Biochemist: What is the target, and where does the binder sit?

Structural biologist: It is a TetR family transcriptional regulator from Pseudonocardiaceae. The site spans several helices and neighboring loops, mixing hydrophobic side chains with exposed backbone. Two helices of an 81-residue minibinder lie against it.

Biochemist: The target sequence is: MASKRDWLDHGLDVLAAEGAQALTIERLSTRLGVTKGSFYHHFAGMGAYHQALLERFQQDNTSHHIEAAEAEPAPPEATLERLLASVMAGRRQNLETAVRAWAQRDPHVAAVLTEVDKSRMDYLESVCLRAGRTPAEARHVSQLLYVIIVGAGQTLPALSTEDVGQIYRLVLDRV

The starting binder is: MTEEEKKERAKEFEAAMDEGMKKVFAGKLTMEDYDPYEAPHIAYVRAEMNPDSTPEEKERAFRAASRAFEKIKRVLEALDS

The predicted pose of the binder on its target:
């Protein structure tokens, strides 16, 4: 018997591997080895399922990265390197790309991604303030660092974690 | 209608819901267009799974789902033309 969590875990996998257009009850029930009808036991419809997926995306992909970056006390530069390594993990980049593509077609997804982007930039800004930057500098440096993360996941192929780390070092040495 | 016939019809309901969702992702329907067709199907599935549902409640839900299926089938056929 598949749980609500099982449906959501496999939905995130399908989203990352195949994109939002593959989120069908047929595809998901096949991966889970259950009937299509059991979907409606857990969810009030595909709209509710999408909402639950996006909530899981938001929780897993903001808090997890921050926790990894803060796992040990470190200078702000090392904290940023840890954050980057977490974000650049291959599976997470594929999910990010899929959600951003979905957001181009769906205003609700775009609204969720807007809040995710804000939360991530707010965290980066807090790290920049800890590094002793002025409030104005912290705002713009955090934006710069964030667009590097987003852009690094979007090139074909995506930039390696090592290369993005060197880009961070280059940037942080000059700002 | 036999239980076997109802099971086969339910598969058709499920297939129509997946096809409808594909049209939503393709931008040919909105979620607002899709939701009213899905709601009777959900009610039917839940009535079948609920041990407290009477046969009359299950039959009413099945008929409502069947009507919604016929409507979305026509919509999907029109979108494929």

What kind of evidence are we discussing?

Structural biologist: Every structure and every effect on the interface is computed, not measured. Each mutant is compared with the template, the best design so far.

Biochemist: What does Met49Gln do, in the binder's second helix?

Structural biologist: Met49 rests against target His41. The mutant is predicted to bind more tightly and becomes the template. Gln49 only grazes target Gly37, but its amide may suit the exposed backbone there.

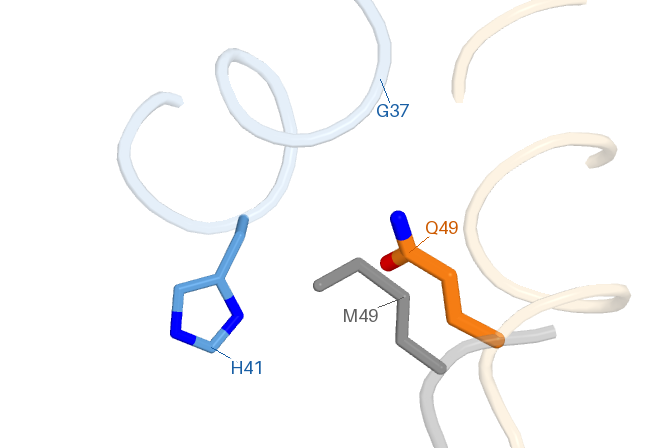
Met49Gln near target Gly37 and His41, with the old side chain gray, the new one orange and target residues blue. Each close-up shows one of several predicted models, with close polar atoms joined by dashes; the text counts only contacts that most of the models share.

Biochemist: And Met31Gln, on the same helix?

Structural biologist: Met31 just brushes target Gly47. This mutant is far less likely to bind, by the model, so methionine stays. No reliable placement emerges; perhaps the position needs hydrophobic character despite its light contact.

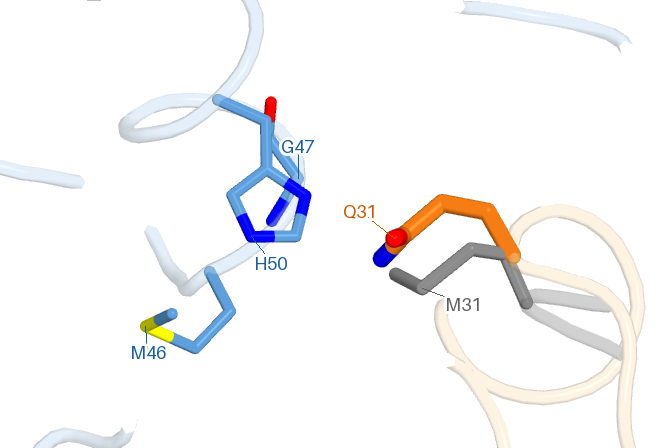
Met31Gln beside target Met46, Gly47 and His50.

Biochemist: What about Ile42Val?

Structural biologist: Ile42, also in the second helix, lies against target Tyr40. Predicted affinity is higher, and valine is kept. It touches both Tyr40 and Ala44 of the target, suggesting that the smaller side chain settles in more closely.

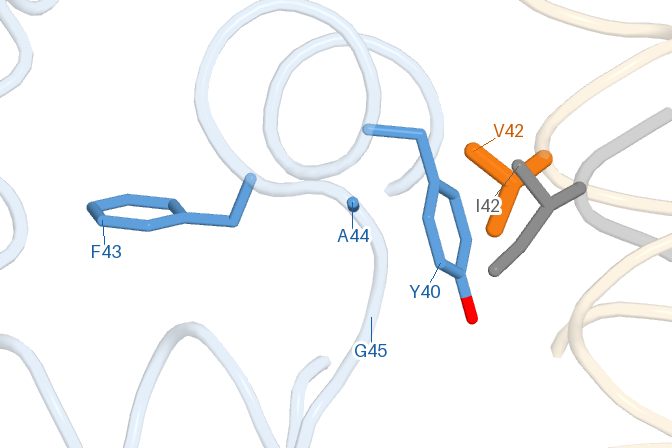
Ile42Val with target Tyr40, Phe43, Ala44 and Gly45.

Biochemist: How does Met17Val fare, in the first helix?

Structural biologist: Met17 has only glancing contact with target Tyr40. The swap is expected to hurt and is dropped. Valine skims target Ile25 and Tyr40, which explains little; its lower helix propensity may be the cost.

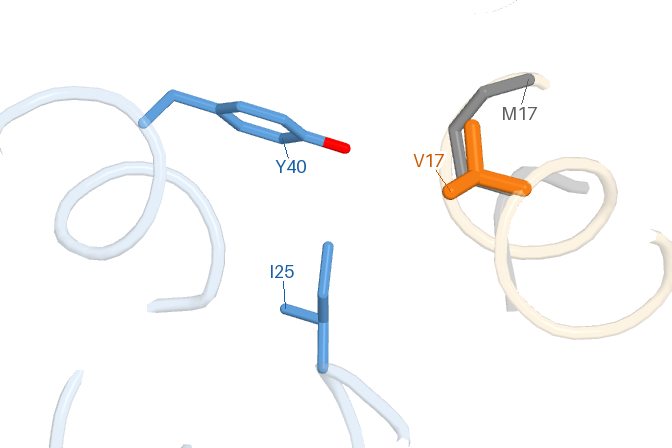
Met17Val near target Ile25 and Tyr40.

Biochemist: And Lys22Asn together with Met31Tyr?

Structural biologist: Lys22, in the first helix, leans on target Thr24, while Met31 grazes target Met46 and Gly47. The pair is computed to be unfavorable, so the template stands. Tyr31 meets target Gly47 and His50 and hydrogen-bonds to His50 and Asp106. However, Asn22 only brushes target Gln21, and binder Asp18 loses its hold on target Thr24 and Ile25. Those losses may outweigh the gains, though neither swap can be blamed alone.

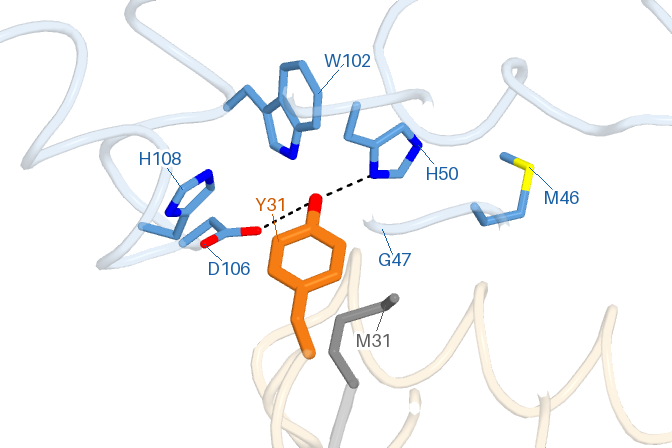
Met31Tyr with target Met46, Gly47, His50, Trp102, Asp106 and His108.

Biochemist: What happens with Glu14Asp plus Glu38Asp?

Structural biologist: Glu14, in the first helix, contacts target Lys36. Glu38, in the second, sits against target Tyr40 and Gly45, hydrogen-bonding to that tyrosine and the backbone of target Met46. The model makes binding far less likely, and both swaps are discarded. There is no dependable pose to inspect, but both acids keep their charge, so lost reach is a plausible cause.

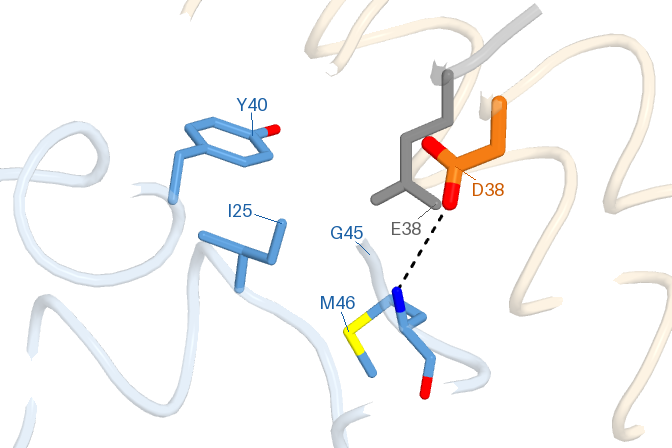
Glu38Asp from the paired swaps, with target Ile25, Tyr40, Gly45 and Met46.

Biochemist: And Glu38Asp alone?

Structural biologist: Glu38 starts with those same bonds to target Tyr40 and Met46. Predicted affinity is again far lower, with no trustworthy placement, so glutamate stays. This swap is damaging by itself, probably because aspartate is one methylene too short. The effect of Glu14Asp remains unknown.

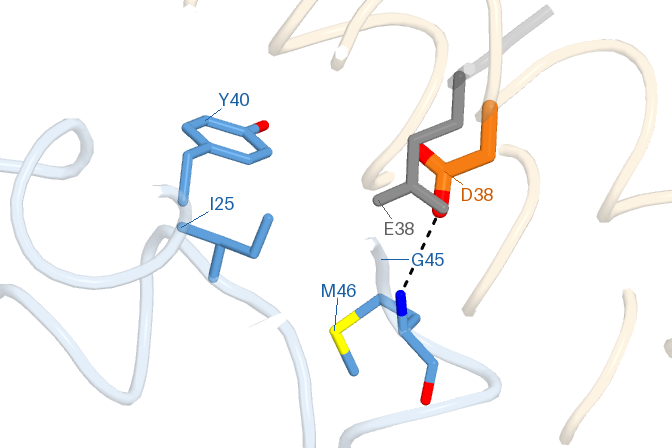
Glu38Asp alone, with target Ile25, Tyr40, Gly45 and Met46.

Biochemist: What does Met31Ile do?

Structural biologist: Met31 lightly touches target Met46 and Gly47. The mutant is predicted to bind more weakly and is set aside. Isoleucine presses on target Gly47, but binder Asp18 loses packing against target Thr24 and Ile25. A branched side chain may shift how the binder sits.

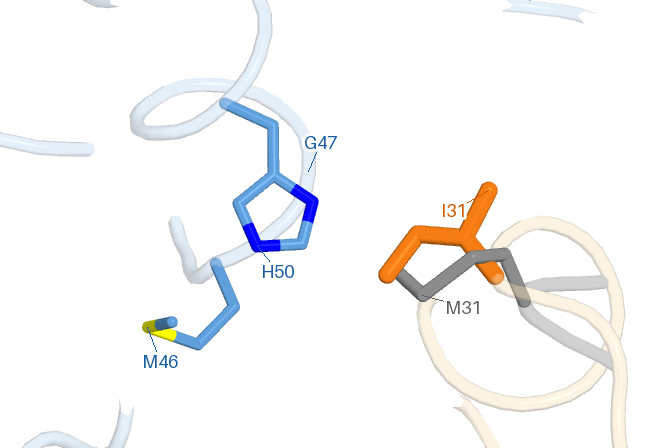
Met31Ile beside target Met46, Gly47 and His50.

Biochemist: What about Phe25Leu, in the first helix?

Structural biologist: Phe25 nestles against target Ala20, Gln21 and Trp102. The swap is expected to hurt badly, and the template is unchanged. The binder cannot be placed with confidence; in this setting, leucine may not fill the space the ring leaves.

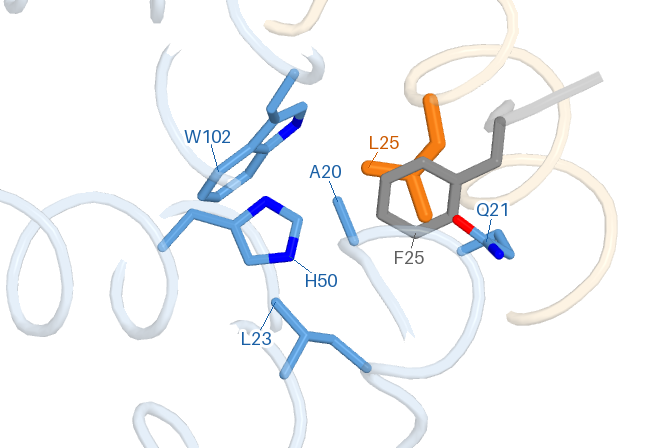
Phe25Leu among target Ala20, Gln21, Leu23, His50 and Trp102.

Biochemist: And Gln49Asn?

Structural biologist: Gln49 skims target Gly37 and His41. By the model, this mutant is much less likely to bind, so glutamine remains. Its pose is uncertain, but since the amide is preserved, length seems to matter.

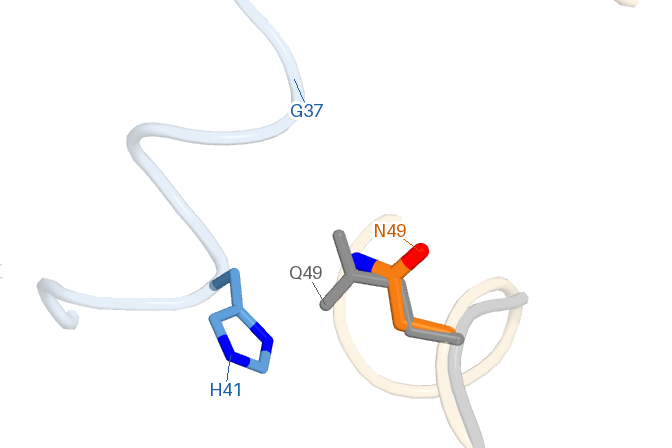
Gln49Asn laid onto the earlier design's pose, near target Gly37 and His41.

Biochemist: How does Lys22Leu fare?

Structural biologist: Lys22 lies along target Thr24. The swap is computed to be strongly unfavorable and is dropped. No convincing complex forms in the prediction. A flexible, charged side chain may suit this polar edge better than a branched hydrocarbon.

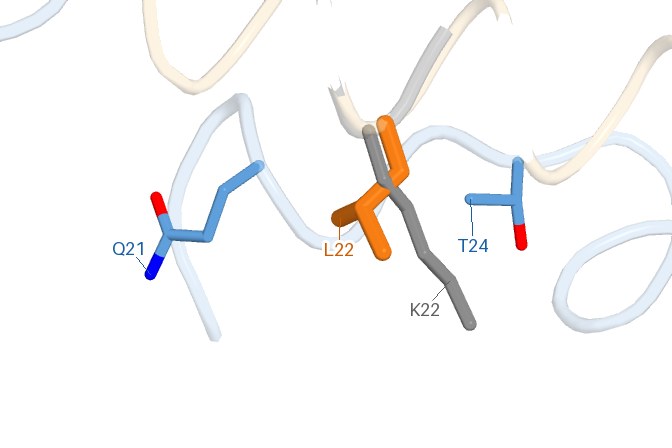
Lys22Leu overlaid on the earlier design's pose, near target Gln21 and Thr24.

Biochemist: What happens with Phe25Glu?

Structural biologist: The ring contacts target Ala20, Gln21 and Trp102. Predicted affinity is much lower, so phenylalanine stays. The mutant has no reliable pose, plausibly because a charge is costly to bury in this largely nonpolar patch.

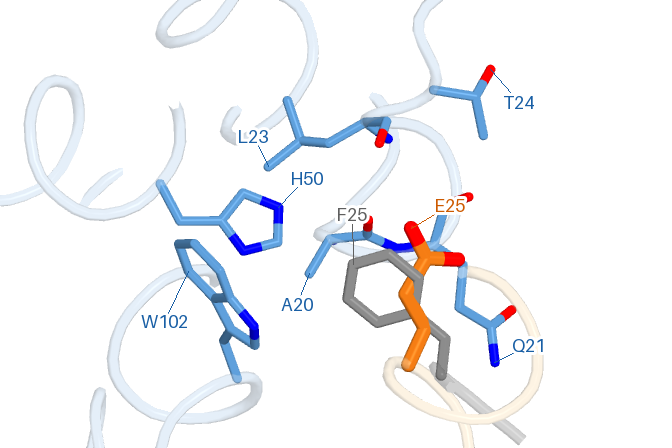
Phe25Glu with target Ala20, Gln21, Leu23, Thr24, His50 and Trp102.

Biochemist: And Asp18Glu, in the first helix?

Structural biologist: Asp18 touches target Thr24 and Ile25, hydrogen-bonds to the backbone of Ile25 and Glu26, and forms a salt bridge with target Lys36. It also sits near the like charge of Glu26. The swap is expected to help and joins the template.

Glu18 keeps the salt bridge and the nearby like charge, but loses the packing and backbone bonds. Binder Met31 now rests on target Gly47 and His50, while binder Glu14, Lys22 and Phe25 lose packing with target Lys36, Thr24 and Trp102, respectively. The longer acid may let the binder resettle, but these contacts do not clearly explain the gain.

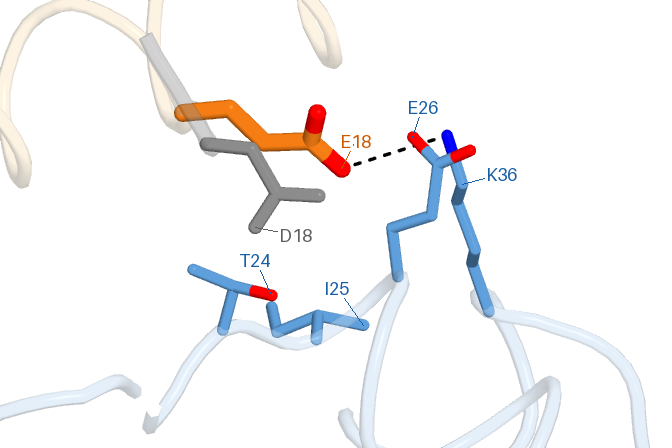
Asp18Glu with target Thr24, Ile25, Glu26 and Lys36.

Biochemist: What about Pro36Ile, in the second helix?

Structural biologist: Pro36 has no consistent contact with the target. The mutant is predicted to bind more weakly, so proline is retained. Isoleucine has none either, yet binder Met31 loses target His50, while binder Glu14, Met21 and Tyr34 gain target Lys36, His50 and Met46, respectively. The effect is probably indirect, through the shape of the helix.

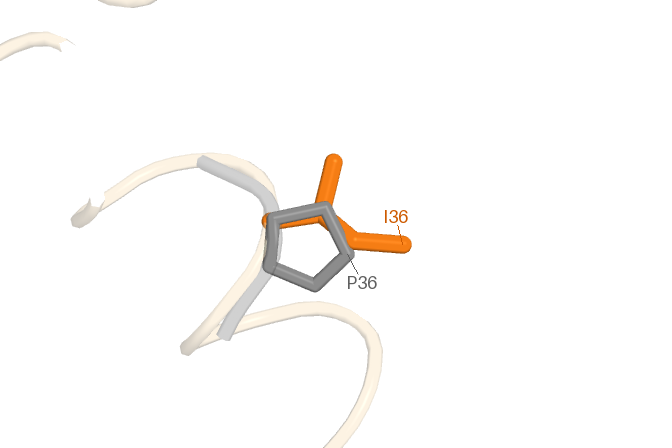
Pro36Ile, with no target residue close enough to be drawn.

Biochemist: What does Met31Ile do on the present template?

Structural biologist: Met31 now lies against target Gly47 and His50. The swap is again computed to be unfavorable and is left out. Isoleucine contacts target Met46 and Gly47, and binder Asp35 gains a hydrogen bond to the Gly47 backbone. That may not repay losing methionine's reach to target His50.

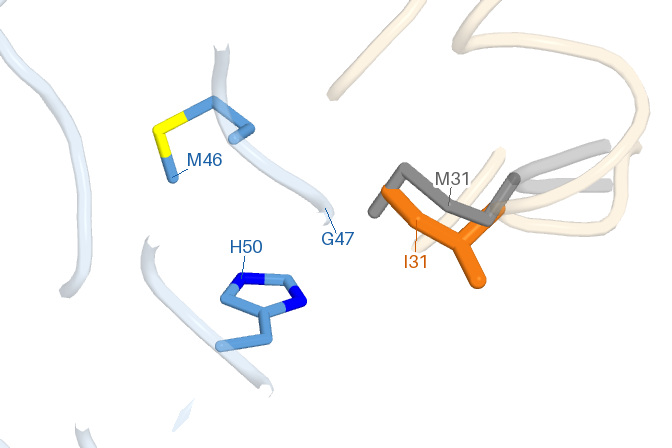
Met31Ile near target Met46, Gly47 and His50.

Biochemist: And Phe25Leu on this template?

Structural biologist: Here Phe25 touches target Ala20, Gln21 and His50. Predicted affinity is far lower, and the template holds. Leucine meets target Ala20, Gln21 and Leu23. Binder Glu18 loses its salt bridge to target Lys36, and binder Glu38 its hydrogen bond to target Tyr40, so the smaller side chain may disturb the wider fit.

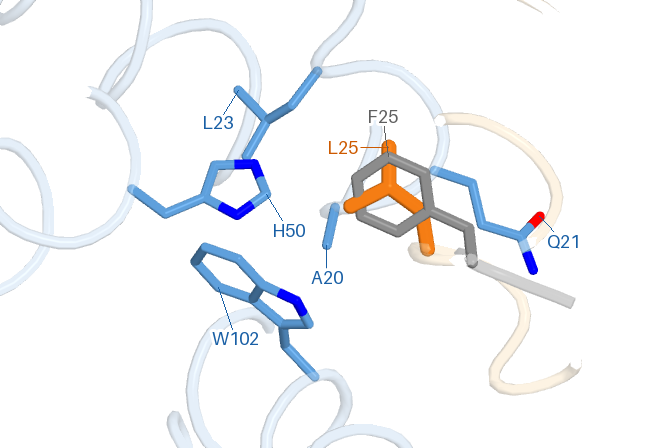
Phe25Leu beside target Ala20, Gln21, Leu23, His50 and Trp102.

Biochemist: How about Phe25Gln?

Structural biologist: The ring starts against the same target Ala20, Gln21 and His50. Glutamine is expected to hurt greatly and is not kept. The placement is unresolved, but even a neutral polar group seems poorly suited to this patch.

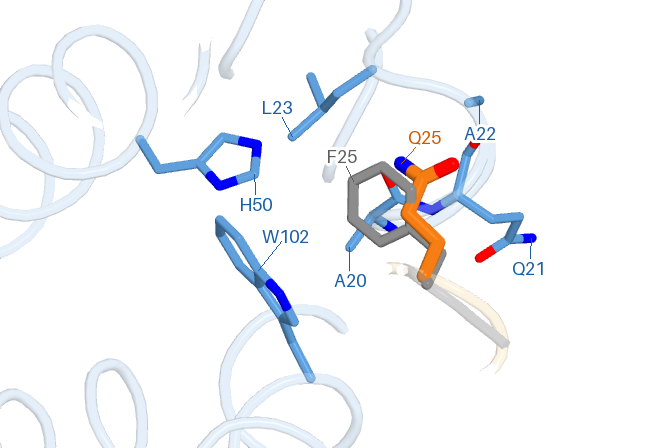
Phe25Gln laid onto the earlier design's pose, with target Ala20, Gln21, Ala22, Leu23, His50 and Trp102.

Biochemist: And Phe25Leu together with Asp35Glu?

Structural biologist: Phe25 contacts target Ala20, Gln21 and His50, while Asp35, in the second helix, grazes target Gly47. The mutant is predicted to bind more tightly and becomes the template. Leu25 meets target Ala20, Gln21 and Leu23, and Glu35 still only brushes Gly47. The salt bridge and hydrogen bond lost with leucine alone are lost here too. However, binder Glu18 now hydrogen-bonds to target Thr24 and the Glu26 backbone, and rests against Glu26.

Only Asp35Glu separates this from the leucine mutant on the same template, so it makes the difference when leucine is present. Its own contact does not explain why; it may favor a seating that gives Glu18 those bonds. Its effect alongside phenylalanine is unknown.

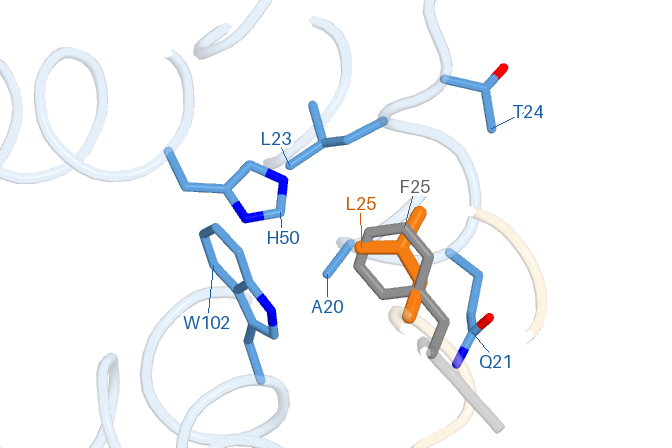
Phe25Leu from the paired swaps, with target Ala20, Gln21, Leu23, Thr24, His50 and Trp102.

Biochemist: Which design is best overall?

Structural biologist: That one, carrying Asp18Glu, Phe25Leu, Asp35Glu, Ile42Val and Met49Gln. Its predicted affinity is far higher than the starting binder's, and its interface is modelled with confidence.

Its sequence is: MTEEEKKERAKEFEAAMEEGMKKVLAGKLTMEDYEPYEAPHVAYVRAEQNPDSTPEEKERAFRAASRAFEKIKRVLEALDS

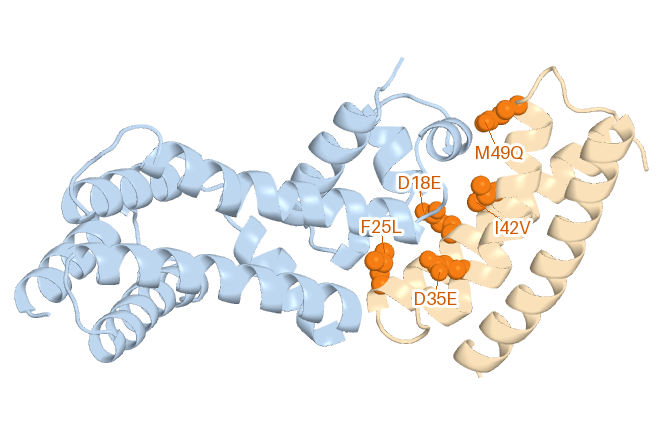
The whole final complex, with the target pale blue, the binder pale orange and side chains that differ from the start as orange spheres.

Biochemist: So what does this target want from a binder?

Structural biologist: The predictions favor hydrophobic packing flanked by polar groups that reach the target's backbone. On the binder's first helix, Glu18 bonds to target Thr24 and the Glu26 backbone, Met21 covers target Met46, and Lys22 lies along Thr24. Binder position 25 needs a hydrophobic side chain against target Ala20 and Gln21: phenylalanine, or leucine when accompanied by binder Glu35.

On the second helix, flexible Met31 is favored against target Met46, Gly47 and His50. Binder His41, Val42 and Val45 gather around target Tyr40, with valine preferred to isoleucine at 42. Binder Glu38, Arg46 and Gln49 hydrogen-bond to the target backbone at Met46, Tyr40 and Gly37, respectively.

In the binder, the predictions argue against shortening Glu38 or Gln49, putting polar residues at 25, replacing Met31, or introducing valine at 17, leucine at 22 or isoleucine at 36. They also favor judging swaps in context, since one that is unfavorable alone can belong to a favorable pair.